Redesigning a nanobody against the SufE protein of Crateriforma

A tryptophan stands at the center of this site, with a lysine beside it in the same helix. The pair offers a binder two things at once: a broad aromatic face and a positive charge. The target is the cysteine desulfuration protein SufE from Crateriforma, shown here as a sequence that may be only one domain of it. SufE proteins help pass sulfur along for building iron–sulfur clusters. The structures and the verdicts on each interface below were all computed, and no laboratory measurement stands behind them.

Target sequence: MIDEIVQDIEDCDDPREQFELLIELGDQAESLDDKWKIENFRVQGCTSNVWLVALPDDSSPSGLKFLADSDAHLVRGLVTLVLYLVKDKTAAEIAEYDFESKFDQLGLARHLSSARSNGLKSMADRVRQLSQMPAE

Starting nanobody: QVQLQESGGGLVQAGGSLRLSCAASGSVSNIIIMGWYRQAPGKQRELVAAIASSGSTTYANSVKGRFTISRDNAANTVYLQMNSLKPEDTAVYYCNVAIAIRPYGVKEYWGQGTQVTVSS

Backbone model:
């Protein structure tokens, strides 16, 4: 269950175990149809391919459903974590959410390479950008 | 508002061919992806084939080499040529269109579905 895996990630002190949990988290994610795996949906700033799609969803507090995938197992776990952190938030709450503080609490800044940390920031920034899109 | 008009389904013997088409009309200026999904009784809906506005194509492994997707961008129409049909291709086939909303979001539209039945 995704909630239990995220709780285990939060309680974990060992970087290797945490990476295994992140990979498990990514394995629980809803699959992304290959049609979405095109440049239009690719997140810039990631060394692995990451795709992120936002679809209207009236049942969500943000009005959006996010779908994501990656061709790297750890990165798929990271993007799934980002989506989990925002799943119950409104657009206003996402705009103000301190992703960096949360990632620090989880120890991810210490455990990830700088390239992976920068990619994680890029994924979070894209989610914030997508949630703030009034079309005018 | 987008309307999708599907055609071309029916009953065919194993080894035969069918050609599906789907014309999109209405607010269709920013179509990114057109494609086909299918759903057999008791199974989850699955992507069959898709084609992006760039011409890039995607196929399910089960149909590669037998099915060909194409699109006519001027007519906003997608086609699925289905050759060497097998009984396991029996399903309702749904046209699917993804239209860009700014800057990176997308909205999907679905056809009503057309039955394809492949007899042994």

Residues are numbered sequentially along each chain, not by an antibody scheme. In the starting model, the binder's third hypervariable loop did much of the work. Its Glu108 formed a salt bridge with target Lys35 and packed against target Trp36, while its Val106 lay on target Trp36, Phe41 and Leu55 and shared a backbone-to-backbone hydrogen bond with target Ala54. Binder Tyr104 reached the target's C-terminal helix. From the first loop, binder Ile33 covered target Lys35, Trp36 and Ile38, and framework residue Tyr37 hydrogen-bonded to target Asp33 and Lys35. In what follows, each design changed one binder residue in the parent sequence, meaning the best sequence so far.

1. The first design carried the replacement I33W, in the binder's first hypervariable loop. Ile33 had rested on target Lys35, Trp36 and Ile38, a mostly nonpolar patch. The replacement was predicted to be strongly damaging, and the parent sequence stayed as it was. The modelling gave no trustworthy placement for Trp33, so its contacts cannot be described. A likely reason is size: the larger side chain may not have fitted where isoleucine did.

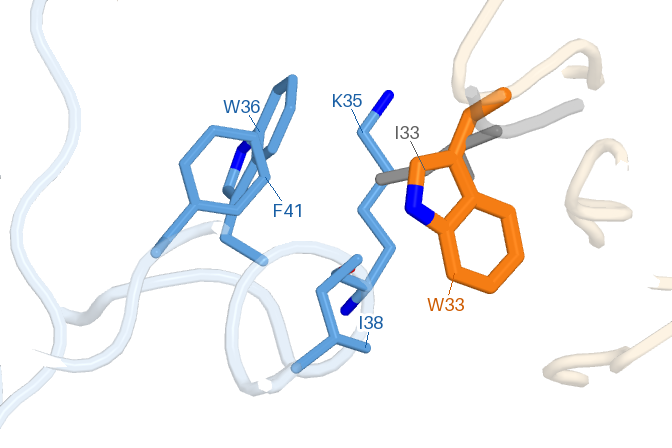
I33W, with the old side chain gray, the new one orange, and target Lys35, Trp36, Ile38 and Phe41 blue. Throughout, dashed lines are the polar contacts of just the one model drawn; some don't hold up in repeat predictions, and the text doesn't count them.

2. Next came Y104I, in the third loop. Tyr104 had packed against target Arg126, Gln129 and Leu130. The design scored about level with the parent sequence, so the replacement was predicted to be tolerated but was not kept. Ile104 still covered target Gln129 and Leu130 but lost Arg126, and neighboring binder Val106 lost target Leu55. Isoleucine is also bulky and nonpolar, which probably preserved enough of the contact with Leu130.

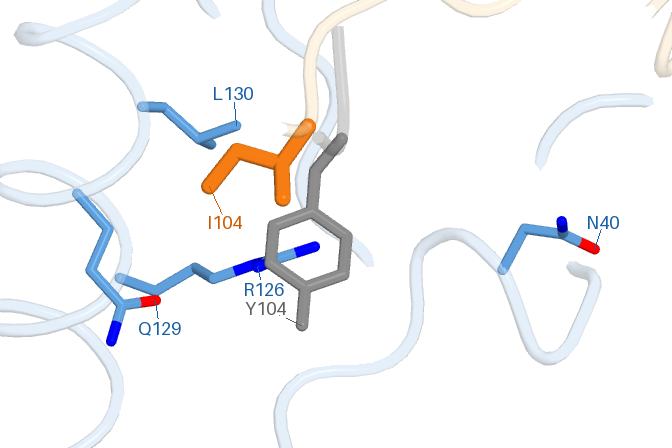
Y104I beside target Asn40, Arg126, Gln129 and Leu130.

3. The replacement V106A trimmed a side chain in the middle of the third loop. Val106 had touched target Trp36, Phe41 and Leu55, and its backbone had hydrogen-bonded to that of target Ala54. This design scored above the parent sequence: the change was predicted to be advantageous and was carried forward. Ala106 gave up Leu55 but kept its other contacts, while binder Tyr104 gained packing on target Asn40 and Phe41 and a backbone-to-backbone hydrogen bond with Ala54. The smaller side chain may have given the loop room to settle closer.

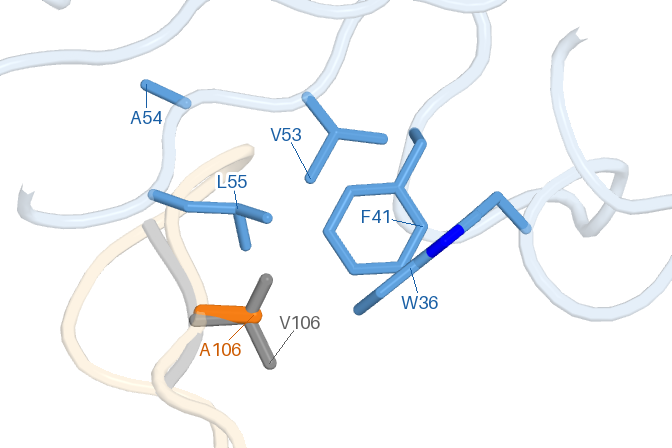
V106A beside target Trp36, Phe41, Val53, Ala54 and Leu55.

4. R102K exchanged one positively charged residue for another in the third loop. In the parent sequence, Arg102 made only slight contact with target Pro134. The outcome was neutral, and the parent sequence was retained. Lys102 packed on target Met133, but binder Tyr104 lost its packing on target Asn40 and Phe41 and a hydrogen bond to Arg126. Keeping the charge may partly explain the small effect.

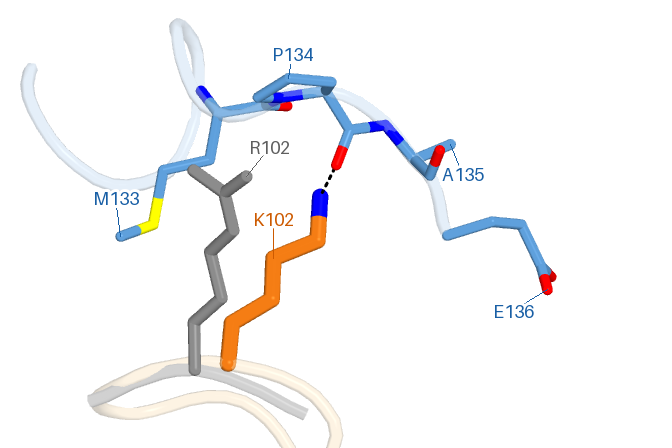
R102K beside target Met133, Pro134, Ala135 and Glu136.

5. With G105L, a residue with no side chain to speak of gained a sizeable one. Gly105, between Tyr104 and Ala106, had only grazed target Phe41, Ala54 and Leu130. The replacement was predicted to be advantageous, scored above the parent sequence and joined it. Leu105 packed on target Ala54, Leu55, Pro56 and Ala135. Binder Tyr104 also shifted, gaining contact with target Arg42 and a side-chain hydrogen bond to its backbone, but losing Asn40 and the hydrogen bond to Arg126; binder Ile101 lost Pro56. The gain probably came from placing a nonpolar side chain on a largely nonpolar surface.

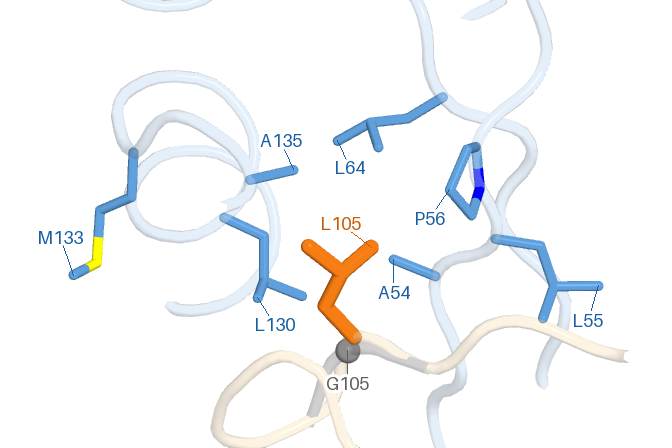
G105L beside target Ala54, Leu55, Pro56, Leu64, Leu130, Met133 and Ala135.

6. I33D returned to the first loop, where Ile33 still covered target Lys35, Trp36 and Ile38. The replacement introduced a negative charge next to that lysine. It was predicted to be severely damaging, and the parent sequence did not change. Asp33 did form a salt bridge with Lys35, but it no longer packed on Trp36 or Ile38. Binder Ile32 moved onto all three residues, while binder Tyr37 lost packing on target Asp33 and Lys35, and binder Leu47 lost Lys35. The new salt bridge apparently did not repay the loss of a nonpolar side chain.

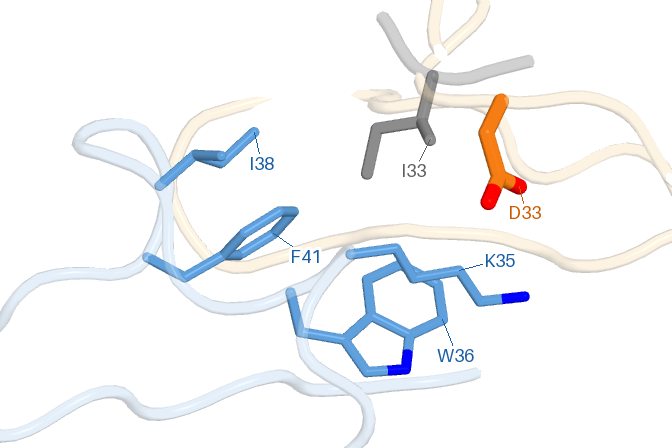
I33D beside target Lys35, Trp36, Ile38 and Phe41.

7. I101L was a subtle change of shape in the third loop. Ile101 had lightly touched target Pro56, Ala135 and Glu136. The design scored level with the parent sequence, which was kept. Leu101 made only a faint contact with Pro56. The two side chains are alike in size and polarity, and neither was deeply engaged, so a small effect is unsurprising.

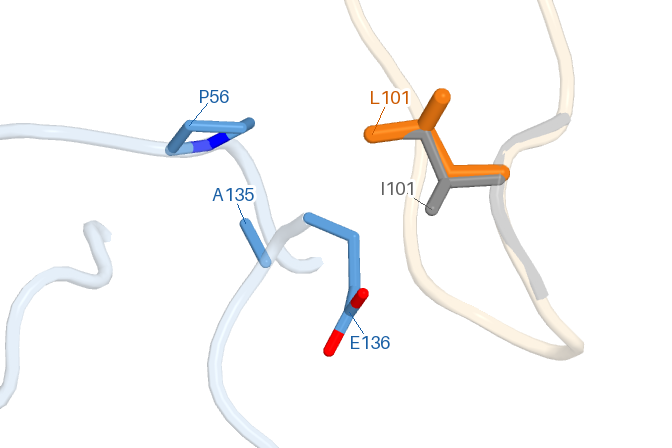
I101L beside target Pro56, Ala135 and Glu136.

8. K107R kept a positive charge near the end of the third loop, where Lys107 had made marginal contact with target Pro56. The replacement was predicted to be tolerated, with no real gain, and was not adopted. Arg107 packed on Pro56 and formed a salt bridge with target Glu136. The contacts do not explain why that extra bridge brought no improvement.

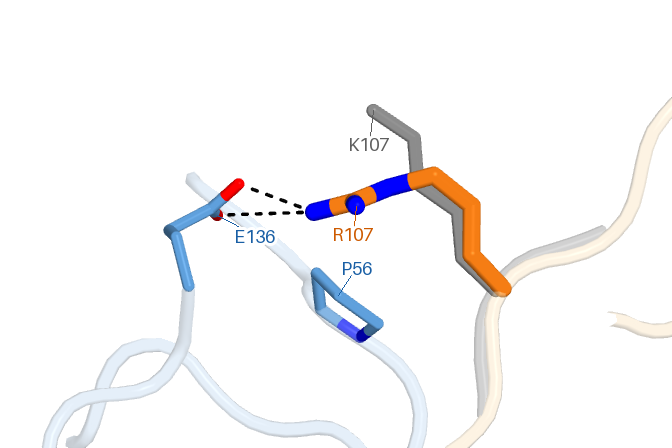
K107R beside target Pro56 and Glu136.

9. Y104W tested a larger aromatic residue. In the parent sequence, Tyr104 now packed on target Phe41, Arg42, Leu52, Arg126 and Leu130, with a side-chain hydrogen bond to the backbone of Arg42 and a backbone-to-backbone one with Ala54. Little changed in the score, and the parent sequence stood. Trp104 kept the bond with Ala54 and packed on Arg126, Gln129 and Leu130, giving up its other contacts. Binder Ile101 gained Pro56, while binder Ala106 lost Phe41. As with isoleucine earlier, a large nonpolar surface over Leu130 was probably enough.

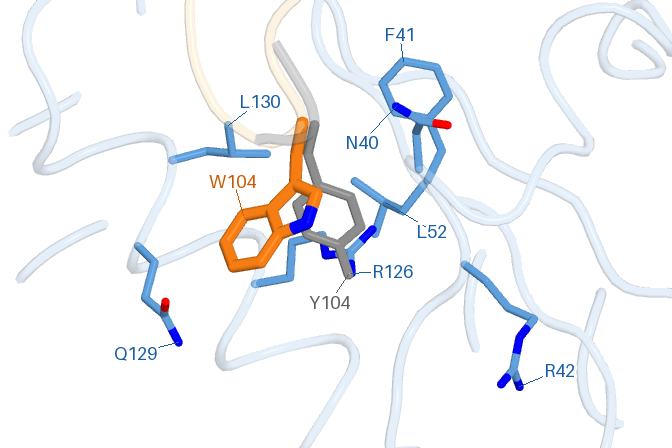
Y104W beside target Asn40, Phe41, Arg42, Leu52, Arg126, Gln129 and Leu130.

10. A106Y put a large aromatic side chain at the position already trimmed to alanine. Ala106 had packed on target Trp36 and Phe41 and held the backbone hydrogen bond with Ala54. The design scored far below the parent sequence, which was left unchanged. Tyr106 kept all of those contacts, and binder Ile33 gained Phe41, but binder Ile32 lost Phe41, Leu47 lost Lys35 and Leu105 lost Ala135. Crowding is the likeliest cause, since the added bulk seems to have disturbed its neighbors.

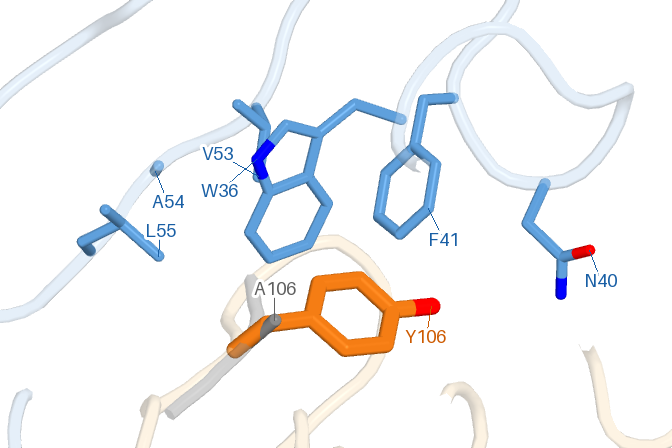
A106Y beside target Trp36, Asn40, Phe41, Val53, Ala54 and Leu55.

11. A52I enlarged a nonpolar residue in the second hypervariable loop, where Ala52 had packed on target Ile38. The replacement was predicted to be tolerated, no better and no worse, and was not carried forward. Ile52 packed on the same Ile38. The added bulk apparently found no new partner.

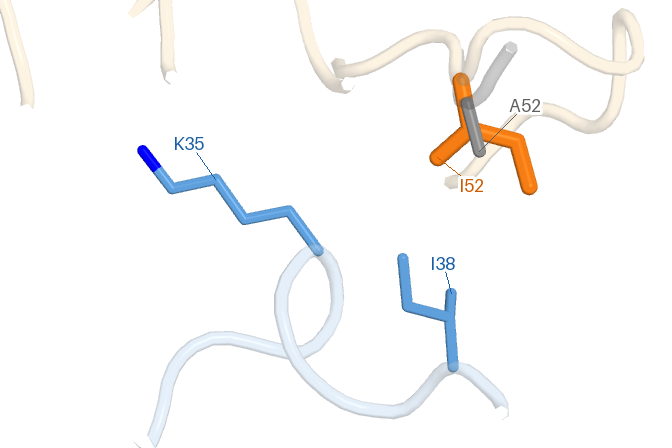
A52I beside target Lys35 and Ile38.

12. R102F removed a charge from the third loop. In this parent sequence, Arg102 had packed on target Met133, and its side chain had hydrogen-bonded to the backbone of Leu130, Met133 and Pro134. Even so, the design came out level, and the parent sequence remained. Phe102 kept Met133 but none of the hydrogen bonds, and binder Leu105 lost Ala135. Nonpolar contact with Met133 may have offset part of what was lost.

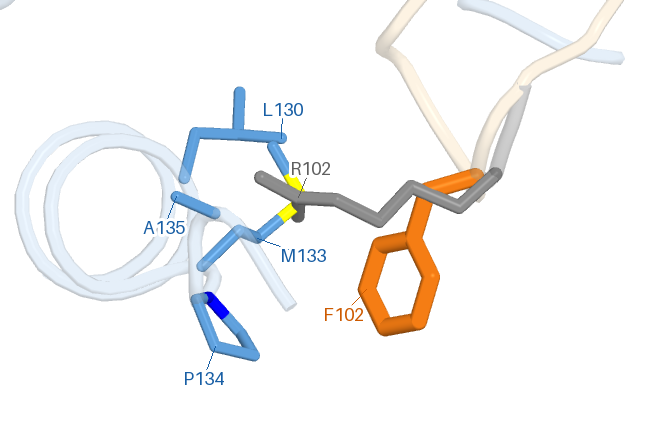
R102F beside target Leu130, Met133, Pro134 and Ala135.

13. K107T shortened the side chain at 107 and removed its charge. Lys107 had barely met target Pro56. Once more the score hardly moved, and the parent sequence was kept. Thr107 packed on Pro56, while binder Leu105 lost Ala135. The lysine had contributed little contact, so little was at stake.

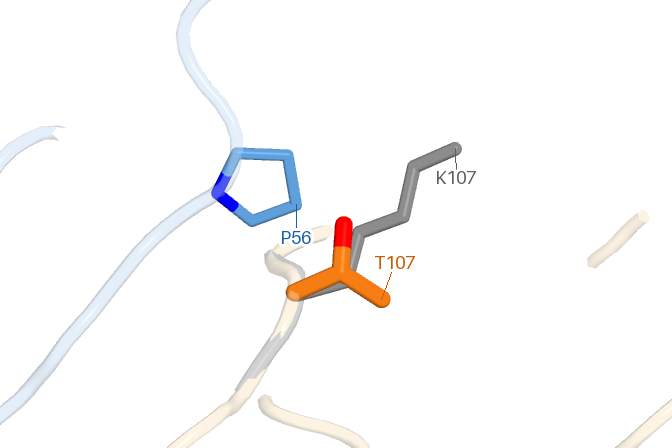
K107T beside target Pro56.

14. E108Y replaced the acidic residue that had formed a salt bridge with target Lys35 and packed on Trp36. The replacement was predicted to be highly damaging, and the parent sequence was untouched. Tyr108 still packed on both Lys35 and Trp36, but the salt bridge was gone, and binder Tyr37 lost its packing on target Asp33. Losing the negative charge opposite the lysine is the plainest explanation.

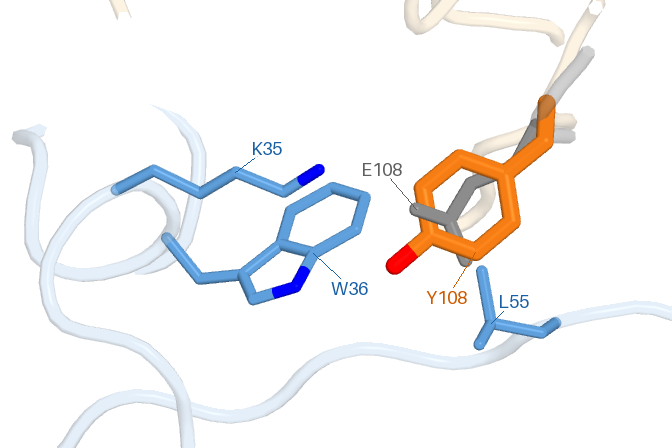
E108Y beside target Lys35, Trp36 and Leu55.

15. T58D placed an acidic residue in the second loop, where Thr58 had packed on target Asp34. The design was predicted to be tolerated, level with the parent sequence, and was not adopted. Asp58 packed on Asp34 despite the like charge. The contacts do not show why this repulsion cost so little.

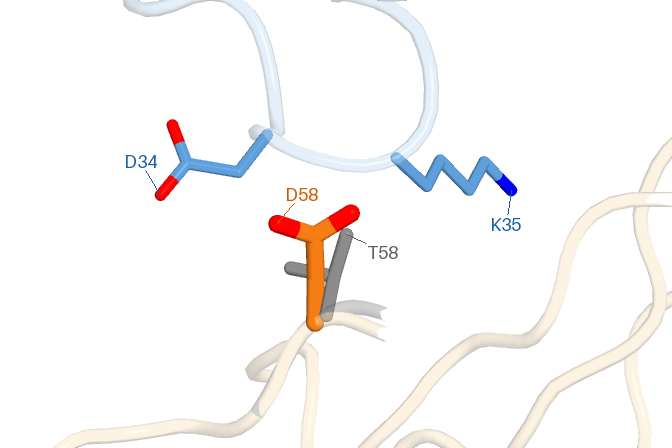
T58D beside target Asp34 and Lys35.

The best sequence overall was therefore the starting nanobody with V106A and G105L, and it was predicted to score far above the start.

Final nanobody: QVQLQESGGGLVQAGGSLRLSCAASGSVSNIIIMGWYRQAPGKQRELVAAIASSGSTTYANSVKGRFTISRDNAANTVYLQMNSLKPEDTAVYYCNVAIAIRPYLAKEYWGQGTQVTVSS

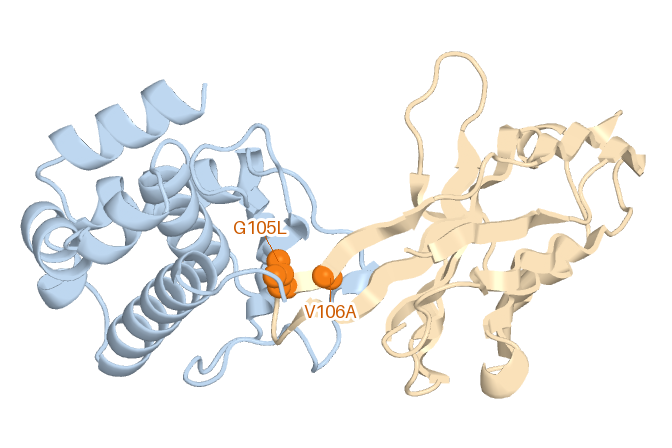
The whole final complex, with the target pale blue, the binder pale orange, and the side chains that differ from the start shown as orange spheres.

What this target wants, as far as the predictions go, is a snug, mostly nonpolar third loop with one well-placed negative charge. They favor an acidic residue at binder position 108, facing target Lys35 beside Trp36, although only tyrosine was tried in its place. At 106 they favor a small side chain: alanine scored above valine, and tyrosine far below alanine. At 105 they favor leucine over glycine, to cover target Ala54, Leu55 and Pro56. At 33 they favor keeping isoleucine against Trp36 and Ile38, and avoiding both the bulk of tryptophan and the charge of aspartate.

Position 104 accepted tyrosine, isoleucine or tryptophan, which suggests that a large side chain with nonpolar surface is enough there, though isoleucine was tried before the loop had changed. Positions 52, 58, 101, 102 and 107 tolerated everything tried, so they offer freedom more than gains. Binder Tyr37, Leu47, Asn96 and Ala98 also touch the Lys35 and Trp36 region, but none was varied, so their importance remains an open question. Two cautions follow: a new salt bridge does not make up for lost nonpolar contact at the center, and contacts that survive a replacement do not guarantee that the interface does.